The target is a KorB domain.

Target sequence: MLSPFGKVIRSARIQTSTTLTQLANFLNVSVSFLSAVENGRKPVPSTWRGKAEEFFSQHGLKADFSKEIALSSKQINLDGLPTQTANVLSRVSAVNFQRLSDDRVKEFLEALDKLEKEQNK

Starting minibinder: GLTEKDIENFIREEHEKNNESPEASAYDIAPAFIEEHVKSEEDLKVLSEYAGIDDDFTYEDVLIGPDSSKYPKAAAKFADRIVKLLNQ

Co-folded model of the target and the binder:
């Protein structure tokens, strides 16, 4: 079963006519490790953020895989983040989203979208 | 064309890179080989003879990949054969 990361990466490789071996070499991992990550047997390393996009950009495809990487890693790495950011992420992890209504979750996500747009100004 | 030597070279090279037990390594090597190196019905025939994969696993299943209902059994058969090679 392909992970969210695996689905978008496989599609991108088909679109660019690139191989599993080429991507594995770029990421400096074995072919079998990359395959395992794509198939959801191993988590996506957080250090791959941006690197997959860089590879495909060199092959003529602009893409953003950050959501799929986050979903497929099932982790958010706090190493190297500013203290303020790490504190915010820690507070979010304490929320039991399963106990919130869909509307409250939607409001939270919309607030995050708004903040993200403000940062890009 | 794909040869038995090609299969065994890939297995040994990947296992060396993975630095894991044969059992753990084989589980990752089998699907990677199918995805990367099985490019035709002829390639699949070579692999199936090498690994003892049932003839109901077809090249269409290779193209579908892990979403094929027949893929897990084929990959497991190949992984078992890989373990056997690595423990020689």
């Amino acid at each position: 079963m392909l992970s969210p990361f695996g689905k978008v990466i496989r599609s991108a490789r088909i679109q660019t006519s690139t191989t599993l071996t080429q991507l594995a070499n770029f990421l400096n991992v074995s072919v079998s490790f990359l395959s395992a990550v794509e198939n959801g047997r191993k988590p996506v390393p957080s250090t791959w953020r941006g690197k997959a996009e860089e590879f495909f950009s060199q092959h003529g495809l602009k893409a953003d895989f950050s959501k799929e990487i986050a979903l497929s890693s099932k982790q958010i790495n706090l190493d190297g983040l500013p203290t303020q950011t790490a504190n915010v992420l820690s507070r979010v992890s304490a929320v039991n989203f399963q106990r919130l209504s869909d509307d409250r979750v939607k409001e939270f996500l919309e607030a995050l979208d708004k903040l993200e747009k403000e940062q890009n100004k | 064309g794909l040869t038995e030597k090609d299969i065994e070279n890939f297995i040994r090279e990947e296992h060396e890179k993975n630095n894991e037990s044969p059992e753990a390594s084989a589980y990752d090597i089998a699907p990677a080989f199918i995805e990367e190196h099985v490019k035709s019905e002829e390639d699949l025939k070579v692999l199936s003879e090498y690994a003892g994969i049932d003839d109901d696993f077809t090249y269409e299943d290779v193209l579908i990949g892990p979403d094929s209902s027949k893929y897990p059994k084929a990959a497991a058969k190949f992984a078992d054969r890989i373990v056997k090679l690595l423990n020689q």

All structures and binding effects described here are predicted by computation, and none has been measured.

## Trial 1: Glu36 to Asp

Binder Glu36, in helix 2, rests against target Leu20 and Thr21 and hydrogen-bonds to the Thr21 side chain and backbone. With Asp here, predicted binding deteriorates relative to the starting design, which remains the current lead. No reliable binding mode emerges; in this setting, the shorter side chain may reach Thr21 poorly.

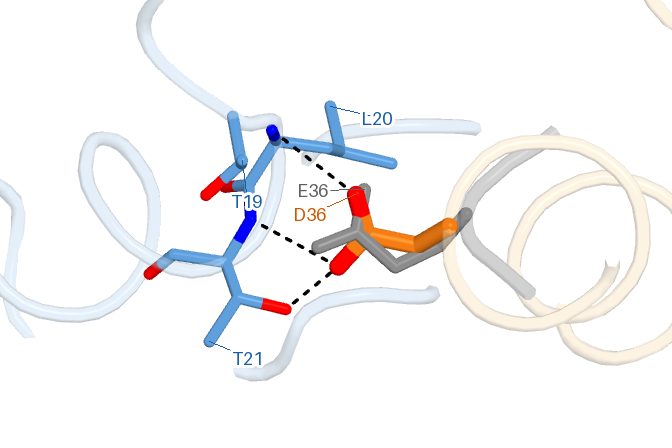
Binder Glu36 (gray) to Asp (orange), with target Thr19, Leu20 and Thr21 (blue). Here and below, any dashes link polar atoms that lie close in one sampled model; the text follows the consensus of the predictions, so the two can differ.

## Trial 2: Lys17 to Thr, Glu36 to Asn

Binder Lys17, in helix 1, lies against target Ser30, while binder Glu36 engages target Leu20 and Thr21. The double mutant's modelled interaction loses strength against the current lead. Its placement is uncertain, and the effects of the mutations cannot be separated.

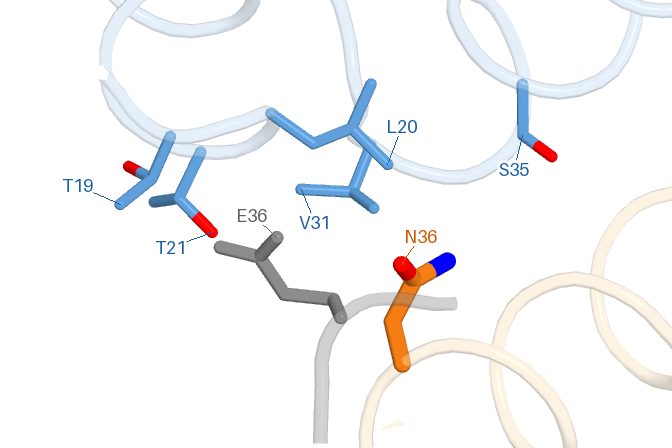
Glu36 to Asn, with target Thr19, Leu20 and Thr21.

## Trial 3: Ala32 to Asn

Binder Ala32, in helix 2, sits against target Val31 and Ser32. The sequence containing Asn is predicted to bind more loosely than the current lead. The complex is poorly defined, perhaps because a larger, polar group fits badly beside the valine.

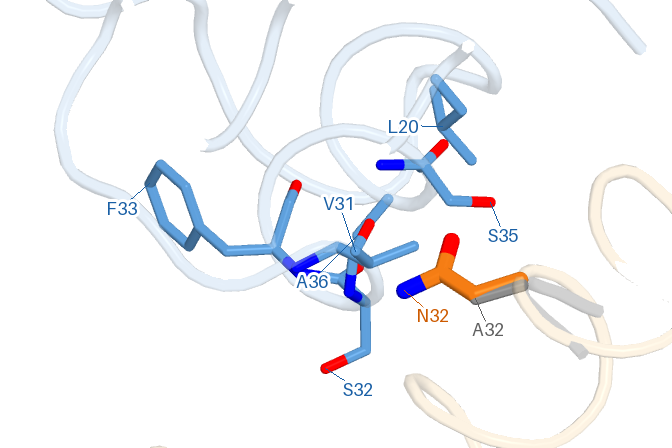
Ala32 to Asn, overlaid on the earlier pose, with target Leu20, Val31, Ser32 and Ser35.

## Trial 4: Ile64 to Leu

Binder Ile64, in helix 4, has no persistent target contact. With Leu, predicted binding is essentially unchanged, and the current lead stays. Leucine also finds no lasting partner, which probably explains the tolerance.

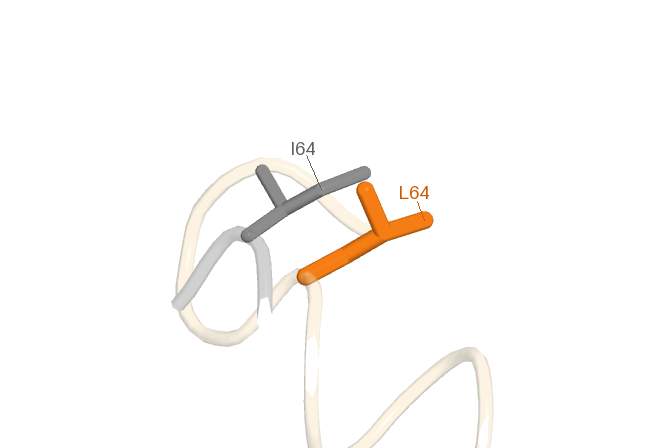
Ile64 to Leu, with no target residue near enough to draw.

## Trial 5: Pro66 to Ala

Pro66, in a binder loop, grazes target Met1 and Asn39. The Ala variant roughly keeps the predicted strength of the current lead and is not adopted. Alanine brushes the same residues, suggesting that the ring contributes little in this pose.

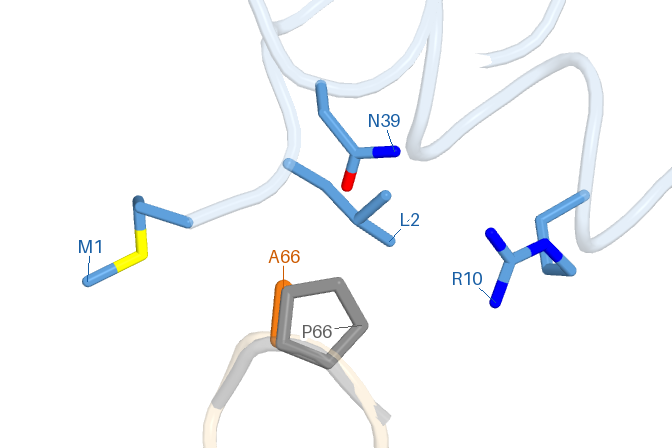
Pro66 to Ala, with target Met1, Leu2, Arg10 and Asn39.

## Trial 6: Pro31 to Glu

Binder Pro31, in helix 2, makes marginal contact with target Ser35 and Arg41. The sequence containing Glu is expected to bind about as tightly as the current lead and is not kept. The glutamate hydrogen-bonds to target Asn39 and forms a salt bridge with Arg41, while binder Asp28 gains contact with target Ala36. The cost of stripping water from the new charge may offset these additions.

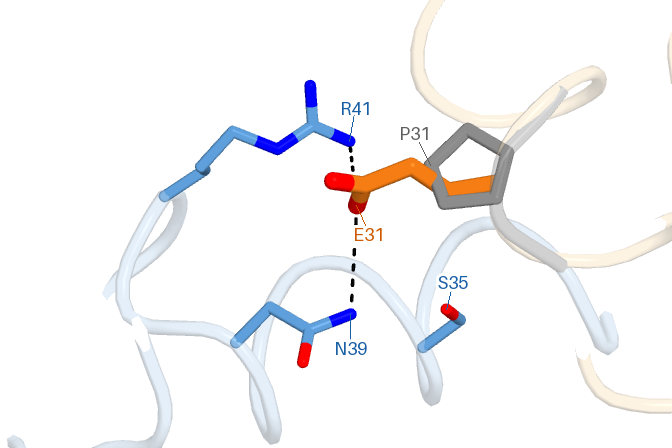
Pro31 to Glu, with target Ser35, Asn39 and Arg41.

## Trial 7: Glu14 to Ile, Ile64 to Leu

Binder Glu14, in helix 1, hydrogen-bonds to the backbone of target Val31 and Ser32 and to the Ser32 hydroxyl; binder Ile64 has no stable partner. Relative to the current lead, predicted binding deteriorates. No dependable pose results. Since Ile64 to Leu was neutral alone, the likely cause is that isoleucine cannot replace the hydrogen bonds at position 14.

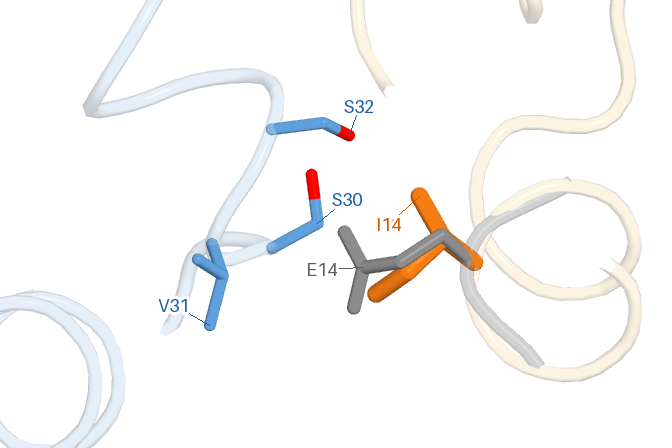
Glu14 to Ile, overlaid on the earlier pose, with target Ser30, Val31 and Ser32.

## Trial 8: Pro31 to Ser, Glu36 to Asp

In binder helix 2, Pro31 skims target Ser35 and Arg41, and Glu36 engages target Leu20 and Thr21. The modelled interaction gains greatly in strength, and this variant becomes the current lead, carrying both mutations forward.

Binder Ser31 hydrogen-bonds to target Ser35. Binder Asp36 nestles against target Thr19 and Leu20, bonding to the backbone of Leu20 and Thr21 and to the Thr21 hydroxyl. A short carboxylate suits such a helix start, where backbone amides lack partners. Elsewhere, binder Glu14 takes over target Ser30 from binder Lys17 and Asn18, and binder Asp28 gains target Ala36 but loses its bridge to Lys42.

Because Asp36 alone was unfavorable, serine appears to help it, perhaps by freeing the helix from proline's constraint. Serine is untested alone, so whether it needs Asp36 is unknown.

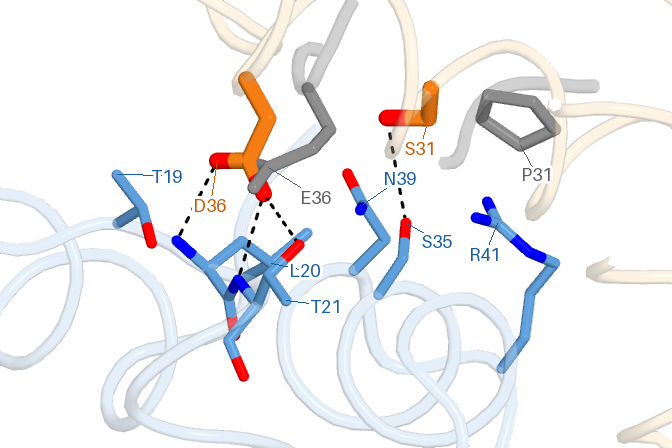
Glu36 to Asp and Pro31 to Ser, with target Thr19, Leu20, Thr21, Ser35, Asn39 and Arg41.

## Trial 9: Pro66 to Trp

Binder Pro66 now lies against target Leu2 and Arg10 and shares a backbone hydrogen bond with Met1. The sequence containing Trp is predicted to bind far more loosely than the current lead. Tryptophan makes only glancing contacts, and the backbones of binder Leu63 and Ile64 lose their hydrogen bonds to target Arg10. The bulky ring probably displaces this segment.

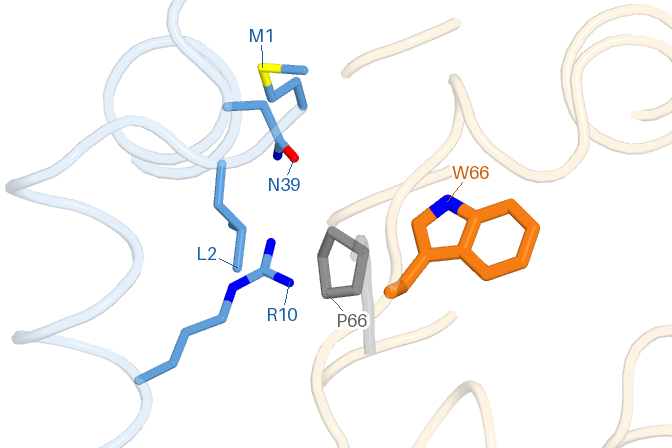
Pro66 to Trp, with target Met1, Leu2, Arg10 and Asn39.

## Trial 10: Glu14 to Tyr

Binder Glu14 now bonds to the hydroxyls of target Ser30 and Ser32 and the backbone of Val31 and Ser32. With Tyr, predicted binding deteriorates sharply relative to the current lead. The binder cannot be placed with confidence. A bulky phenol presumably cannot cap the start of this target helix as a carboxylate does.

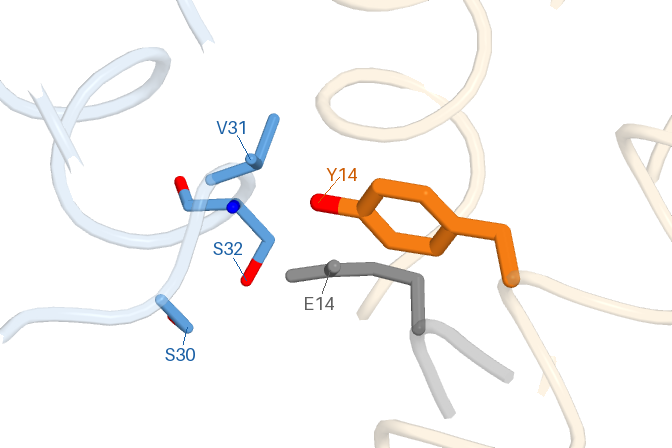
Glu14 to Tyr, with target Ser30, Val31 and Ser32.

## Trial 11: Glu14 to Lys

This mutation reverses the charge of the binder residue facing target Ser30, Val31 and Ser32. The computed interaction loses much of its strength against the current lead. No clear pose is found. Like the Ile and Tyr results, this suggests that the site needs a good hydrogen-bond acceptor, which charged lysine is not.

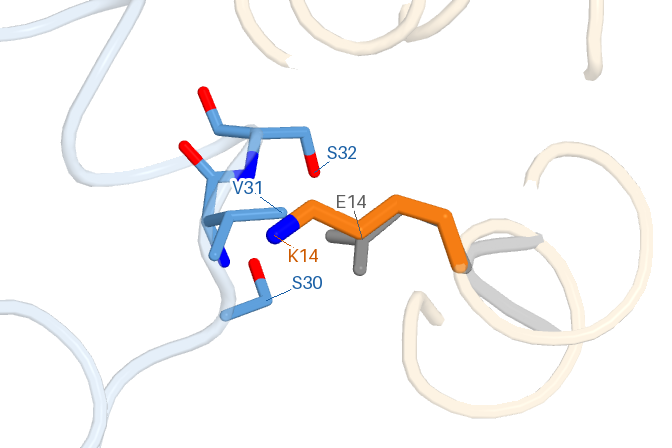
Glu14 to Lys, overlaid on the earlier pose, with target Ser30, Val31 and Ser32.

## Trial 12: Glu35 to Tyr

Binder Glu35, in helix 2, forms salt bridges with target Arg10 and Arg13. The sequence containing Tyr is expected to bind far more loosely than the current lead. Its contacts are uncertain, but loss of the negative charge beside these arginines is a plausible cause.

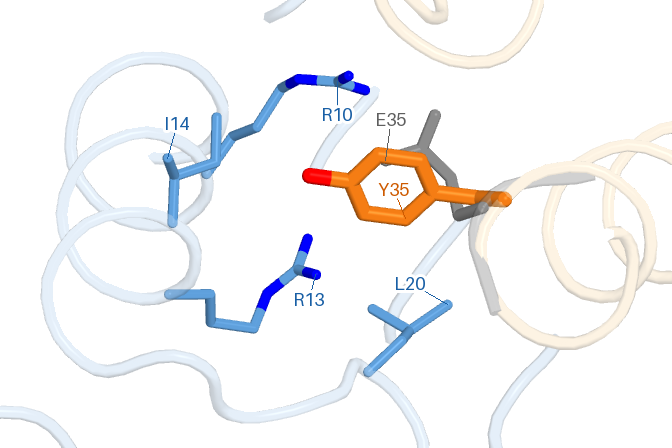
Glu35 to Tyr, with target Arg10, Arg13, Ile14 and Leu20.

## Trial 13: Asn18 to His, Asp36 to Ser

Asn18, in a binder loop, hydrogen-bonds to target Ser32, and binder Asp36 caps target Leu20 and Thr21. Relative to the current lead, predicted binding deteriorates. The histidine bonds to target Ser30 and Ser32 and touches Phe33, but the new serine scarcely reaches target Thr21, and binder Glu14 loses part of its network. Either mutation could be responsible.

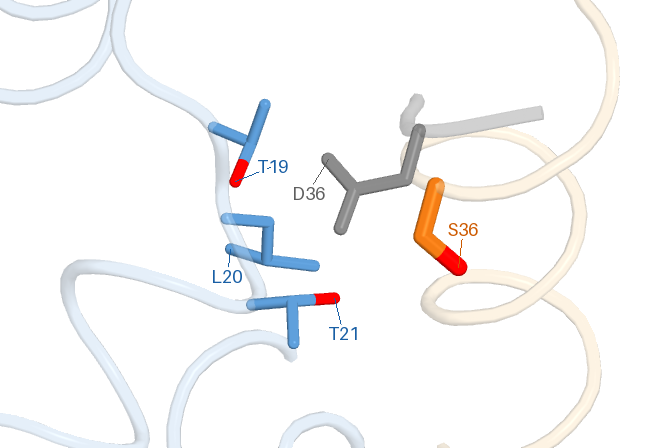
Asp36 to Ser, with target Thr19, Leu20 and Thr21.

## Trial 14: Phe10 to Arg, Ala32 to Gln

Binder Phe10, in helix 1, and Ala32, in helix 2, both press against target Val31. The variant's modelled interaction is much weaker than that of the current lead. It has no well-defined pose. Long polar side chains probably suit this hydrophobic spot poorly, although neither mutation is isolated.

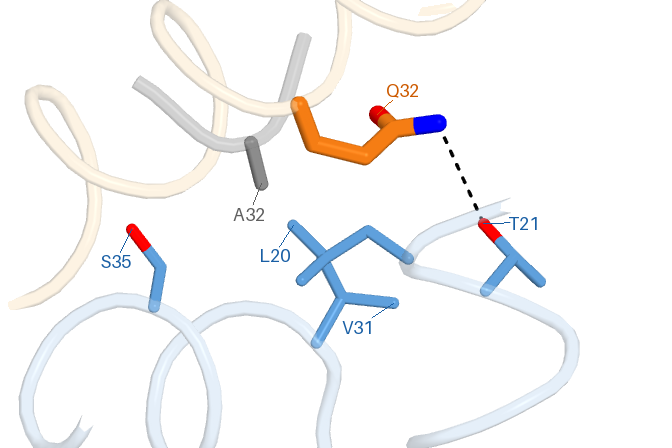
Ala32 to Gln, with target Leu20, Thr21, Val31 and Ser35.

## Trial 15: Glu20 to Leu

Glu20, in a binder loop, forms a salt bridge with target Lys42. The sequence containing Leu is predicted to bind about as tightly as the current lead, which is retained. Leucine makes no lasting contact, and binder Glu14 loses some of its own. The bridge seems dispensable, as solvent-exposed ion pairs often are.

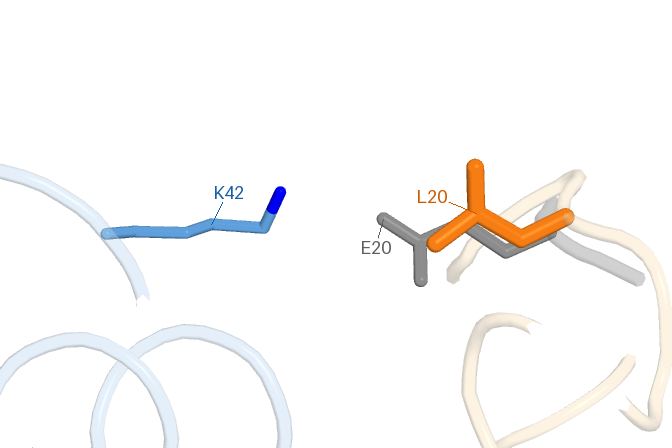
Glu20 to Leu, with target Lys42.

## Trial 16: Lys70 to Asp

Binder Lys70, in helix 5, makes no sustained contact with the target. With Asp, predicted binding improves, and the variant becomes the current lead. The contacts do not explain this: aspartate also lacks a steady partner, and binder Glu14, Ser31 and Glu35 lose their links to target Ser30, Ser35 and Arg13, respectively. Longer-range attraction to the target's basic residues is one possibility.

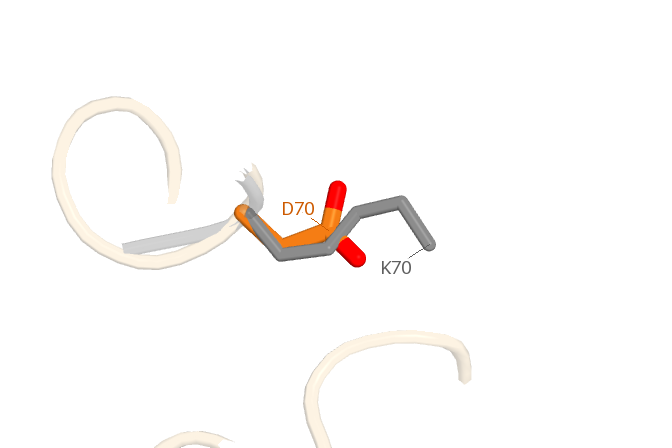
Lys70 to Asp, with no target residue near enough to draw.

## Trial 17: Asp28 to Gln

Binder Asp28, in helix 2, touches target Ser32 and Ala36 and forms a salt bridge with Arg41. The Gln variant's predicted interaction loses a great deal of strength against the current lead. Glutamine touches the same residues without the bridge, and binder Phe10 and Glu14 lose their packing against target Val31. The charge pair may therefore help position the wider interface.

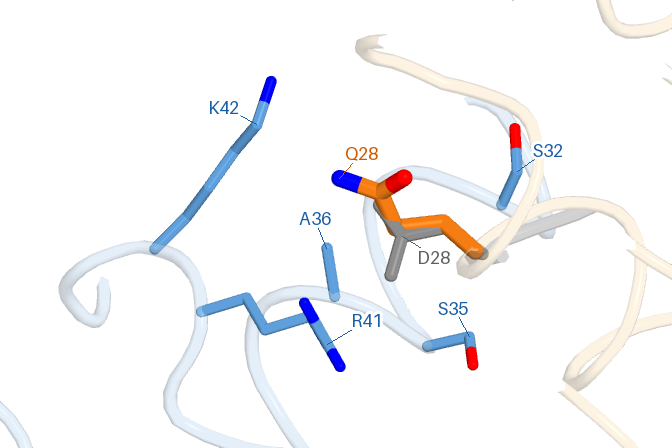
Asp28 to Gln, with target Ser32, Ser35, Ala36, Arg41 and Lys42.

## What the predictions favor

The best design overall carries Pro31 to Ser, Glu36 to Asp and Lys70 to Asp, and is predicted to bind far better than the start, with a confidently modelled interface.

Final sequence: GLTEKDIENFIREEHEKNNESPEASAYDIASAFIEDHVKSEEDLKVLSEYAGIDDDFTYEDVLIGPDSSDYPKAAAKFADRIVKLLNQ

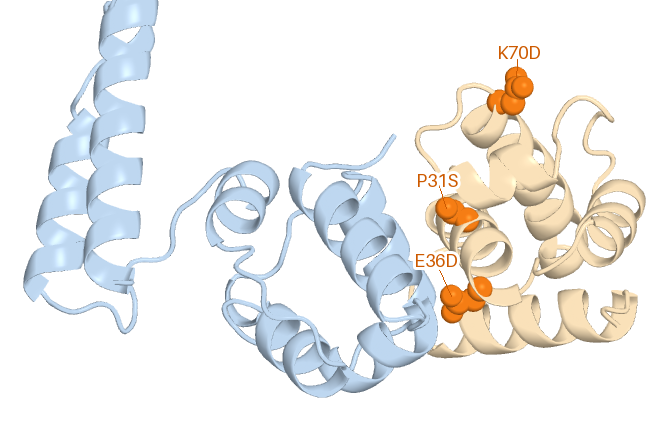
The final complex, with the target pale blue, the binder pale orange and its mutated side chains as orange spheres.

The predictions favor carboxylates at the starts of target helices: binder Glu14 at target Val31 and Ser32, and binder Asp36 at target Leu20 and Thr21, the latter when accompanied by binder Ser31. They also favor acids at binder positions 28 and 35, facing target Arg41 and Arg10, and Asp over Lys at binder position 70.

Target Val31 appears to prefer the nonpolar cover of binder Phe10 and a small Ala32. The backbone of binder residues 62 to 64 holds target Arg10, while binder Pro66 rests on target Leu2 and Arg10, and binder Asp67 pairs with target Lys7.

Binder Glu20 tolerates leucine, and Ile64 does so in the starting design. The predictions argue against removing the acids at binder positions 14, 28, 35 and 36, placing larger polar groups at 32, or putting a bulky ring at 66.